# Shaping a minibinder against a bacterial plasmid stabilization protein

A methionine sits where a strand of this bacterial plasmid stabilization protein gives way to a loop and a helix. Around it, leucines and valines form a hydrophobic surface bordered by arginines and lysines. This was the site for a 92-residue minibinder.

Target sequence: MKVRLEMTRPALKDLARLDRITRERVVAALERLTQHPETVDLKKLEGTTDIWRYRVGDWRVILRFDREKGILYVLHVKHRREAYRG

Starting binder: RKRRAIQAFSLAFYLKAADLGEEFSDEILAIAREFVRVFEESKNKEEFAKKFDEVKEKFFKRFGKVLKKEQIEEYRKFFKKHREELAKEFEQ

Structure prediction before any mutation:
């Protein structure tokens, strides 16, 4: 089933802080997530009902899935050292 | 179909506009959402093209003075390309 991706203000600010090469890589990964979600390294965070982590190299895209609306909200893009270590 | 086209545009716009700086994130997000609304709400190709260009002009009115000449040219090509691609969705 197809999911809608929504950018949030904090995530866009995170994206703007990345260097250009990393930003391009993250955006390409987000595109891949929207087109082929079964092919991506997506893991639901333990202890949450709706928070997901998408691993993109050394970076982690933090998402919230609204199951009722079918929307993935992009919450943050963080370096693995800044995201909770799994 | 149409969701994929507008989703691809939005991500491309966010990627390109991120170079403006994080302090503009609220305005970039708002403009992107206007483009999405125009695409989703337009009845036909002609209305879409007109309203898309209105949002494009809002972008240049706000950011034209902070963009270098080369960047303005890059944005013009970007908006033309994506308007043409999105307009195809009204021909089906």
């Amino acid at each position: 089933m197809k999911v809608r991706l929504e950018m949030t203000r904090p995530a866009l600010k995170d994206l703007a802080r990345l260097d250009r090469i990393t930003r391009e890589r993250v955006v390409a990964a987000l595109e891949r997530l929207t087109q082929h979600p079964e092919t991506v390294d997506l893991k639901k965070l333990e202890g949450t009902t709706d928070i997901w982590r998408y691993r993109v190299g050394d970076w982690r895209v933090i998402l919230r899935f609204d199951r009722e609306k079918g929307i993935l909200y992009v919450l943050h893009v963080k370096h693995r050292r800044e995201a909770y270590r799994g | 179909r149409k969701r994929r086209a507008i989703q691809a545009f939005s991500l491309a716009f966010y990627l390109k506009a991120a170079d403006l700086g994080e302090e503009f994130s609220d305005e970039i997000l708002a403009i992107a959402r206007e483009f999405v609304r125009v695409f989703e709400e337009s009845k036909n190709k002609e209305e879409f093209a007109k309203k898309f260009d209105e949002v494009k002009e809002k972008f240049f009115k706000r950011f034209g003075k902070v963009l270098k000449k080369e960047q303005i040219e890059e944005y013009r090509k970007f908006f033309k390309k994506h308007r043409e691609e999105l307009a195809k969705e009204f021909e089906q």

All structures here were computed, and every increase, decrease or lack of change in affinity is an estimate rather than a measurement.

The binder presented two helices and their connecting loop to the target. A script chose the swaps, which always refer to binder positions, and each candidate was built on the current lead and compared with it.

## The middle of the interface

The first candidate carried A18L, near the end of helix 1, and predicted affinity decreased. Alanine had rested against the target's Ala16 and Arg23, while leucine also reached target Leu12 and Leu15. However, binder Ser25 and Ile28 lost touch with Leu12, so the added bulk may have disturbed the fit of helix 2. The starting design remained the current lead.

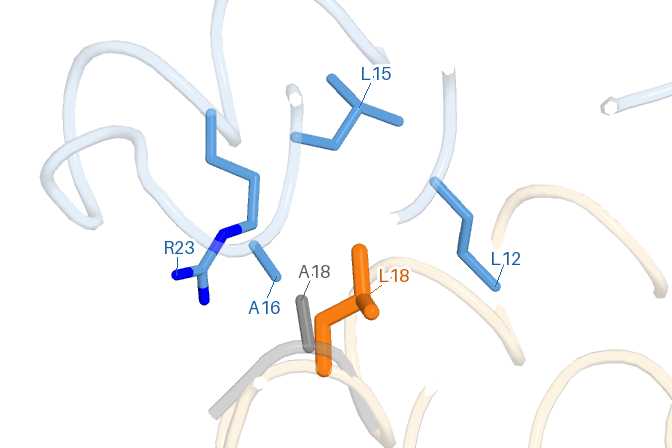
A18L beside target Leu12, Leu15, Ala16 and Arg23, with the old side chain in gray, the new one in orange and target residues in blue. Each close-up shows one of several predicted models, with close polar atoms joined by dashes; only those that persist from model to model count as bonds in the text.

Combining Y14L in helix 1 with D26W in helix 2 decreased predicted affinity sharply. Tyr14 had covered the target's Met7 and Leu12, and Asp26 had formed a salt bridge with target Arg9. The candidate could not be placed reliably on the target, leaving no new contacts to read. Losing either the broad ring or the negative charge could have contributed.

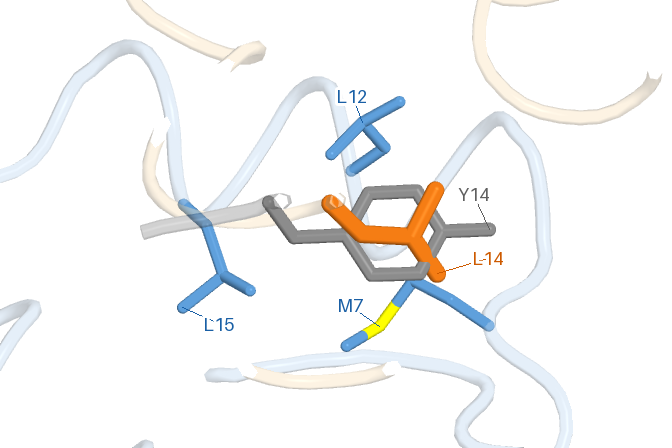
Y14L near the target's Met7, Leu12 and Leu15.

L15S in helix 1 with L29T in helix 2 also brought a large decrease in predicted affinity. The binder's Leu15 had spanned target Arg23, Glu24 and Val27; serine kept the Val27 contact and made a backbone hydrogen bond with Arg23. Threonine touched target Leu12 in place of Met7 and Arg9, and binder Ser25, Asp26 and Ile28 lost packing too. Shortening both side chains probably left too much surface uncovered.

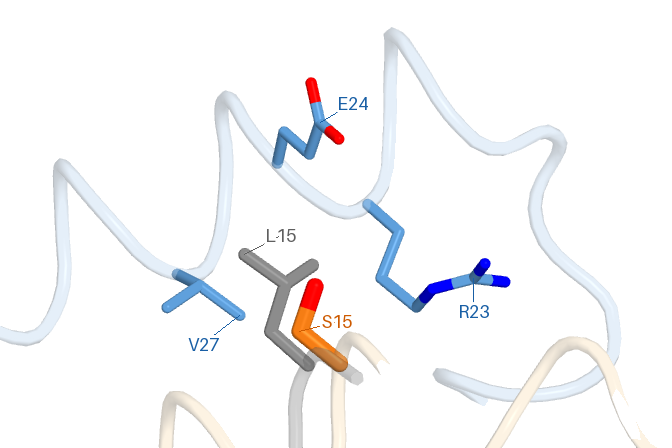
L15S facing the target's Arg23, Glu24 and Val27.

## The strand edge and the connecting loop

With R3F, at the start of helix 1, predicted affinity increased. Arginine had leaned only on the target's Arg4, whereas phenylalanine lay across target Lys2, Val3 and Arg4. A ring can pack against the carbon stems of basic residues, and this one also removed a positive charge from a positive neighborhood. Either effect could explain the gain, and the candidate became the current lead.

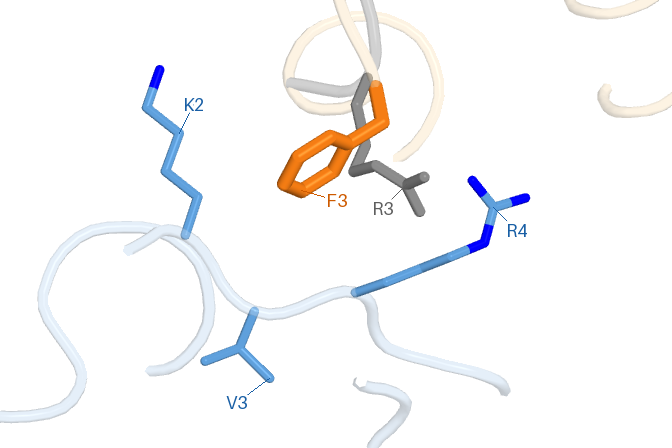
R3F alongside the target's Lys2, Val3 and Arg4.

Predicted affinity decreased steeply when R4K in helix 1 was paired with E22R in the loop. The binder's Arg4 had touched target Gln35; lysine added a hydrogen bond there but also pressed against the like-charged target Lys2. Arg22 packed on target Lys13, Ala16 and Arg17, yet replaced Glu22's salt bridge to Arg17 with another positive charge. Repulsion plausibly outweighed the extra contacts.

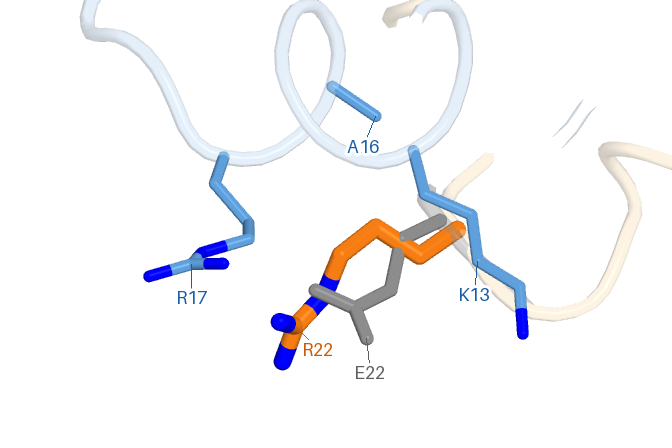
E22R near the target's Lys13, Ala16 and Arg17.

The next candidate joined A18D to R33K in helix 2, and its predicted affinity decreased greatly. No dependable bound arrangement emerged. Aspartate may have been too polar for the spot alanine occupied by target Ala16, or lysine may have failed to replace Arg33's hydrogen bond to the backbone of target Met7.

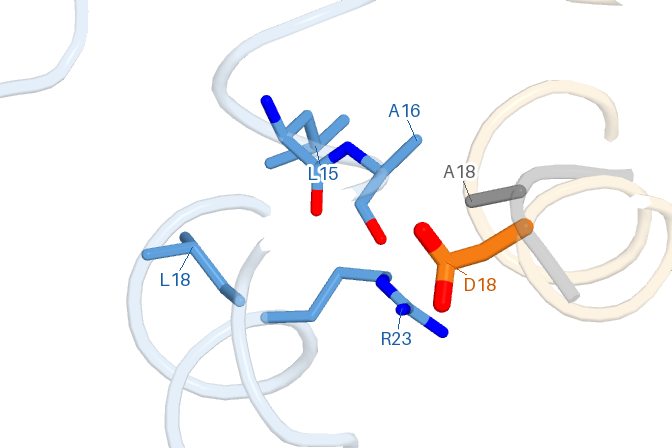
A18D, laid onto the earlier design's pose, with target Leu15, Ala16, Leu18 and Arg23.

A18Q with E22Q likewise produced a large decrease in predicted affinity. The position of this binder was uncertain too, so any explanation is tentative. Gln18 put a polar amide where alanine had packed, and neutral Gln22 could not preserve the salt bridge to the target's Arg17.

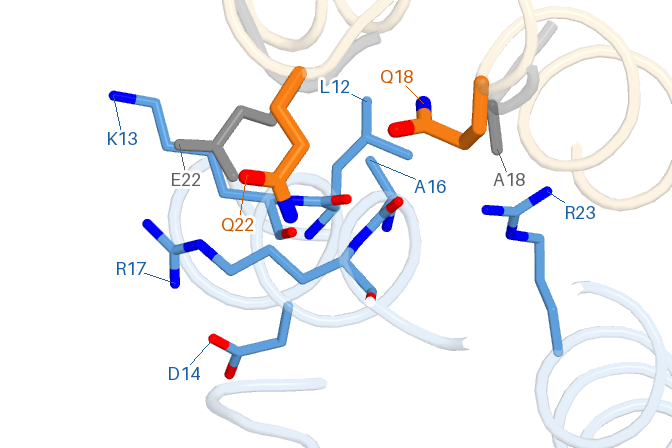
E22Q and A18Q, laid onto the earlier design's pose, near target Leu12, Lys13, Ala16, Arg17 and Arg23.

## Around the end of helix 1

A18L came up again, now in the Phe3 background, and decreased predicted affinity. Leucine again added target Leu12 and Leu15 to alanine's contacts. Binder Glu22 gained a contact with target Ala16, and Asp26 a salt bridge with target Lys13, but Ser25 came away from Lys13 and Ile28 from Leu12. As before, helix 2 seemed to accommodate the leucine poorly.

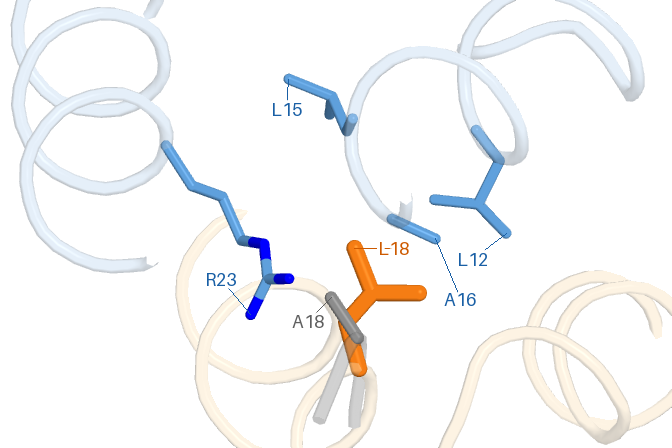
A18L among the target's Leu12, Leu15, Ala16 and Arg23.

For R4K plus A18M, the decrease in predicted affinity was large. Lys4 only grazed the target's Gln35, where arginine had packed. Met18 reached target Leu12 and Leu15 and kept Arg23, but gave up Ala16. These modest shifts did not readily explain so large a drop. R4K had now appeared in two poor candidates, though never alone.

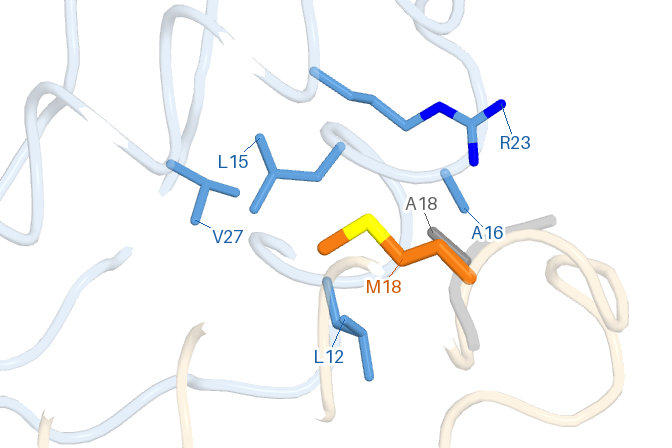
A18M with target Leu12, Leu15, Ala16, Arg23 and Val27.

F3E together with E22D decreased predicted affinity. Glu3 formed a salt bridge with the target's Lys2 but gave up the ring's packing along Lys2, Val3 and Arg4. Asp22 still packed and paired with target Arg17, as glutamate had. That made the lost ring the likelier cause, suggesting that an exposed ion pair was a poor substitute for surface coverage.

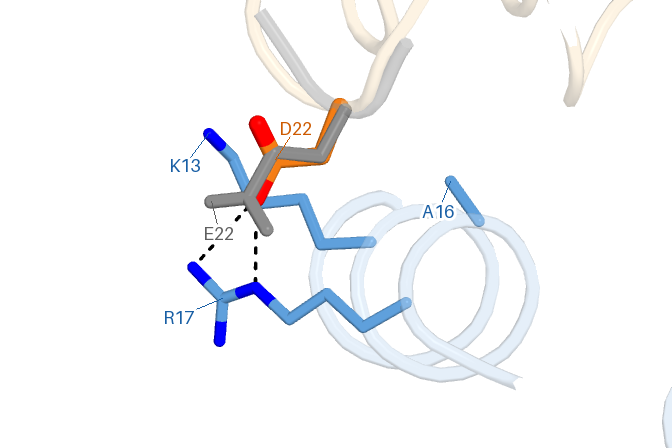
E22D near the target's Lys13, Ala16 and Arg17.

## Helix 2 and its neighbors

V36T, in helix 2, left predicted affinity essentially unchanged. Valine and threonine are similar in shape, and both only brushed the target's Arg4, so the new hydroxyl apparently had little to act on. The current lead kept its valine.

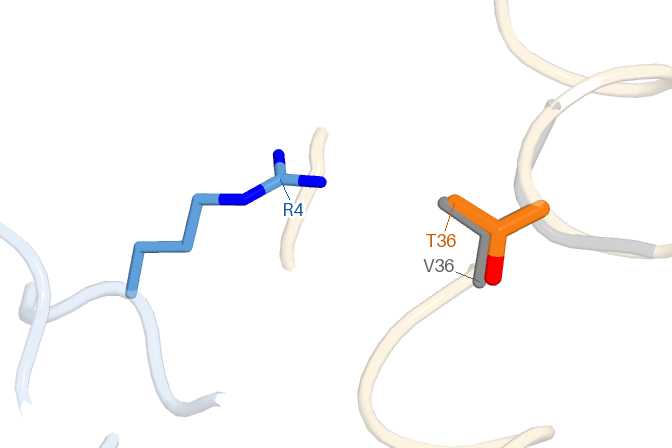
V36T beside the target's Arg4.

When A18L was combined with S25V, early in helix 2, predicted affinity increased. Leu18 packed on target Leu15 and Arg23 rather than alanine's Ala16 and Arg23, while Val25 met the same target residues as serine, Leu12 and Lys13. The gain came even though binder Ile28 left Leu12 and Leu29 left target Met7.

Because A18L alone had set back this same lead, S25V made the difference, at least with Leu18 present. Valine's nonpolar branches probably suited Leu12 and the stem of Lys13 better than a hydroxyl did. Both swaps were carried forward.

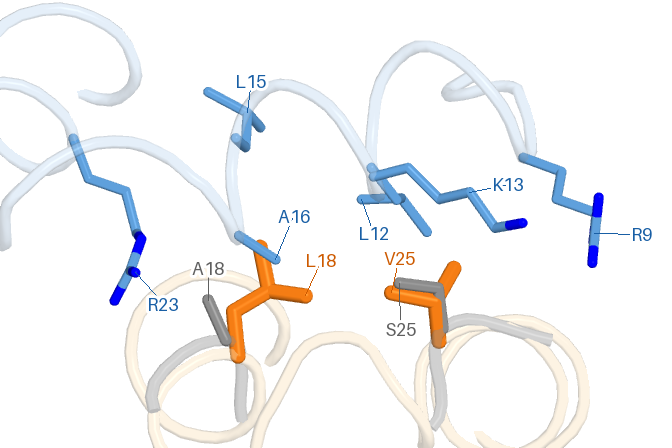
S25V and A18L against target Arg9, Leu12, Lys13, Leu15, Ala16 and Arg23.

A decrease in predicted affinity followed E22D with E40F, farther along helix 2. This time the shorter Asp22 lost the target's Arg17 and only skimmed Lys13 and Ala16. Phe40 hardly met target Arg4, with which glutamate had formed a salt bridge. The binder's own Arg4 picked up target Gln35, but that apparently did not make up for the lost charge pairing.

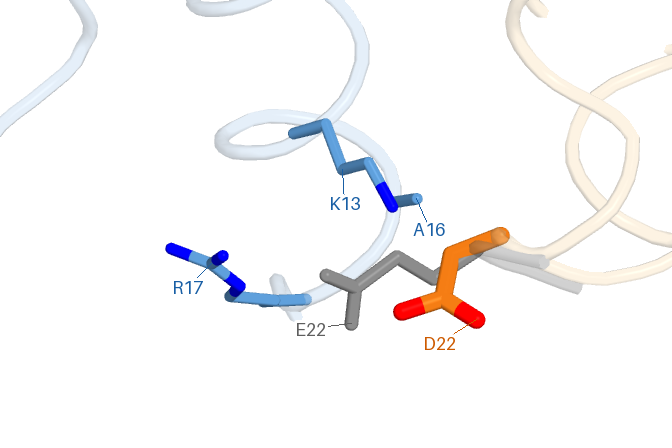
E22D with the target's Lys13, Ala16 and Arg17.

D19F, at the end of helix 1, and V25I together decreased predicted affinity. The binder's Asp19 had formed salt bridges with target Arg20 and Arg23, whereas phenylalanine merely lay against Arg20. Binder Leu18 also lost its contact with Arg23. Ile25 kept valine's partners, target Leu12 and Lys13, so the missing acid looked the more probable cause.

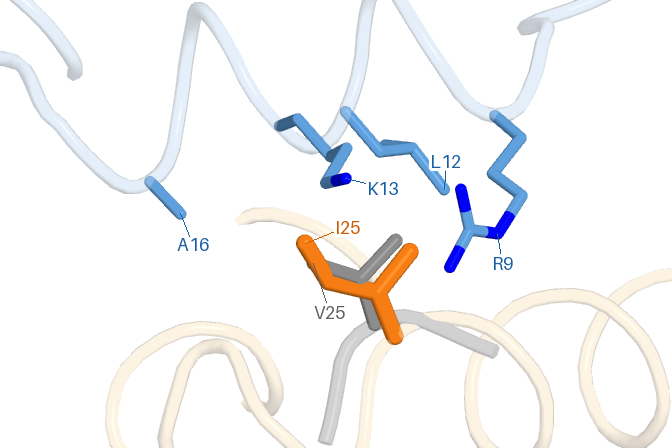
V25I near the target's Arg9, Leu12, Lys13 and Ala16.

Predicted affinity decreased heavily with A8F in helix 1 and L29K in helix 2. Ala8 had scarcely reached the target's Glu31, while Leu29 had packed on target Arg9 and Leu12. The resulting complex was too uncertain to interpret. The ring may have lacked room, or lysine's charge may have been unwelcome beside an arginine and a leucine.

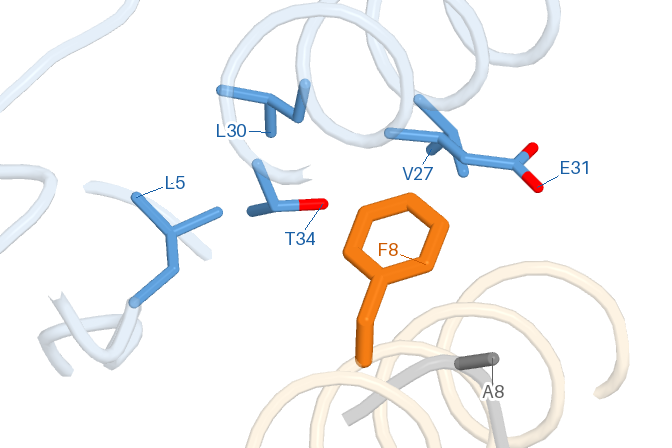
A8F near target Leu5, Val27, Leu30, Glu31 and Thr34.

## The binding face of helix 1

Q7N and L15K, both in helix 1, increased predicted affinity. Gln7 had hydrogen-bonded to the backbone of target Leu5. The shorter asparagine bonded to the backbones of both Val3 and Leu5, and still packed on target Arg4 and Thr34. Lys15 gave up leucine's contact with target Arg23 but kept Glu24 and Val27. Its long stem could cover the valine and its charge might suit the glutamate, although no salt bridge appeared.

Elsewhere, binder Arg33 gained a salt bridge with target Glu6, Val36 settled against target Arg4, and Glu22 reached target Ala16. Neither swap could be credited separately, and both entered the current lead.

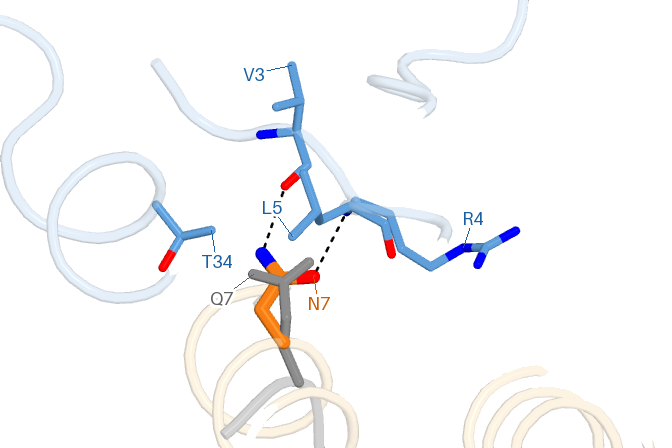
Q7N beside the target's Val3, Arg4, Leu5 and Thr34.

The candidate with Y14L and L18F showed a decrease in predicted affinity. Both new side chains kept their predecessors' target partners: Met7 and Leu12 for position 14, and Leu12, Leu15, Ala16 and Arg23 for position 18. Binder Leu29 regained Met7, but Asp19 lost its salt bridges to target Arg20 and Arg23, and Glu22 stopped packing on target Arg17. Redistributing the bulk may have nudged these acids out of place, and the pair was dropped.

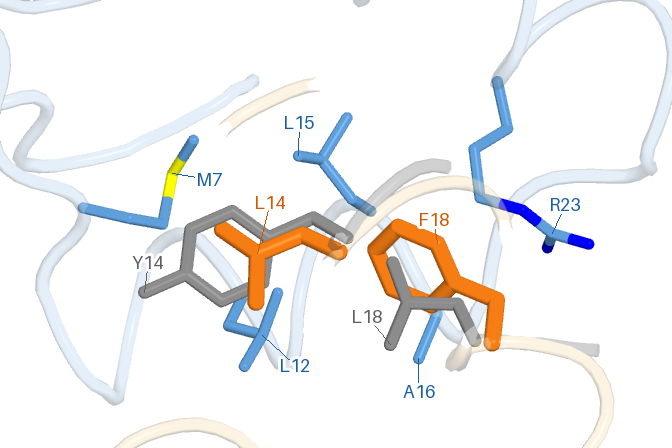
L18F and Y14L against target Met7, Leu12, Leu15, Ala16 and Arg23.

L11N with Y14I, in the middle of helix 1, decreased predicted affinity by a wide margin. Leu11 had nestled among target Leu5, Leu30 and Glu31, whereas asparagine made only glancing contact with Leu5, Val27 and Glu31. Ile14 retained target Met7 but lost tyrosine's reach to Leu12. Binder Leu29 gained Met7, while Asn7 slipped off target Thr34. Together the swaps probably stripped too much from the hydrophobic center.

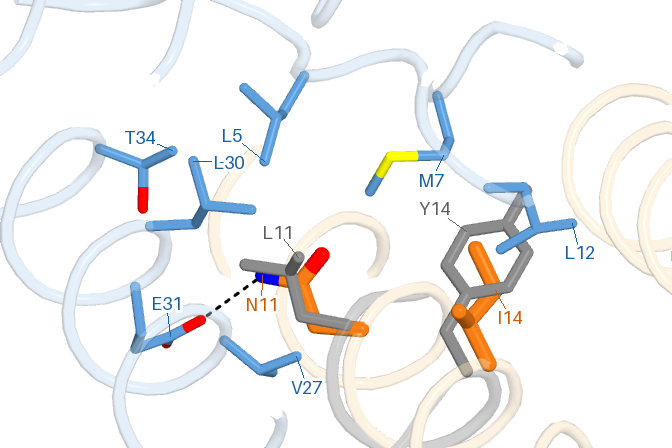
L11N and Y14I with target Leu5, Met7, Leu12, Val27, Leu30, Glu31 and Thr34.

## The whole interface

The best design overall carried R3F, Q7N, L15K, A18L and S25V. Its predicted affinity had increased greatly over the start, and its interface was modelled with confidence.

Final binder: RKFRAINAFSLAFYKKALDLGEEFVDEILAIAREFVRVFEESKNKEEFAKKFDEVKEKFFKRFGKVLKKEQIEEYRKFFKKHREELAKEFEQ

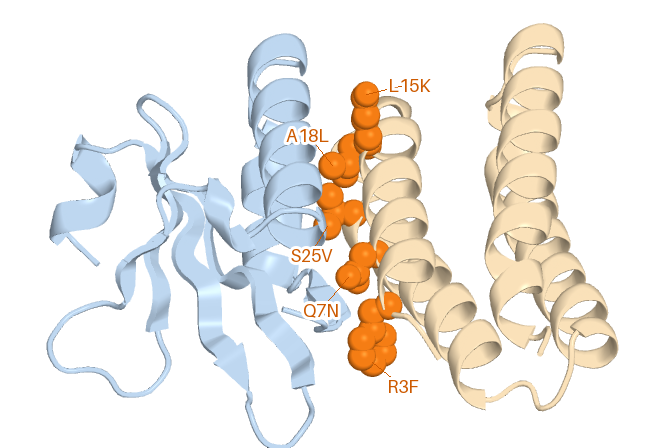
The final complex, with the target in pale blue, the binder in pale orange and side chains that differ from the start as orange spheres.

The predictions favored a hydrophobic center: binder Leu11 against target Leu5 and Leu30, Tyr14 over target Met7 and Leu12, and Leu29 by target Arg9 and Leu12. Binder Leu18 was favored only in company with Val25, the two flanking that same Leu12. Along the target's strand, the preferred set was an aromatic ring at binder position 3, a short hydrogen-bonding amide at 7, and Arg33 reaching target Glu6 and the Met7 backbone. Position 15 accepted a long lysine over target Glu24 and Val27.

Around the basic rim, the predictions favored keeping acids on the binder: Asp19 for target Arg20 and Arg23, Glu22 for Arg17, Asp26 for Arg9, and Glu40 for Arg4. They argued against removing or reversing those charges, shrinking the central side chains, placing polar groups at 11, 18 or 29, and enlarging position 18 on its own. Most of these cautions came from paired swaps, so they apply more firmly to the combinations than to any single residue.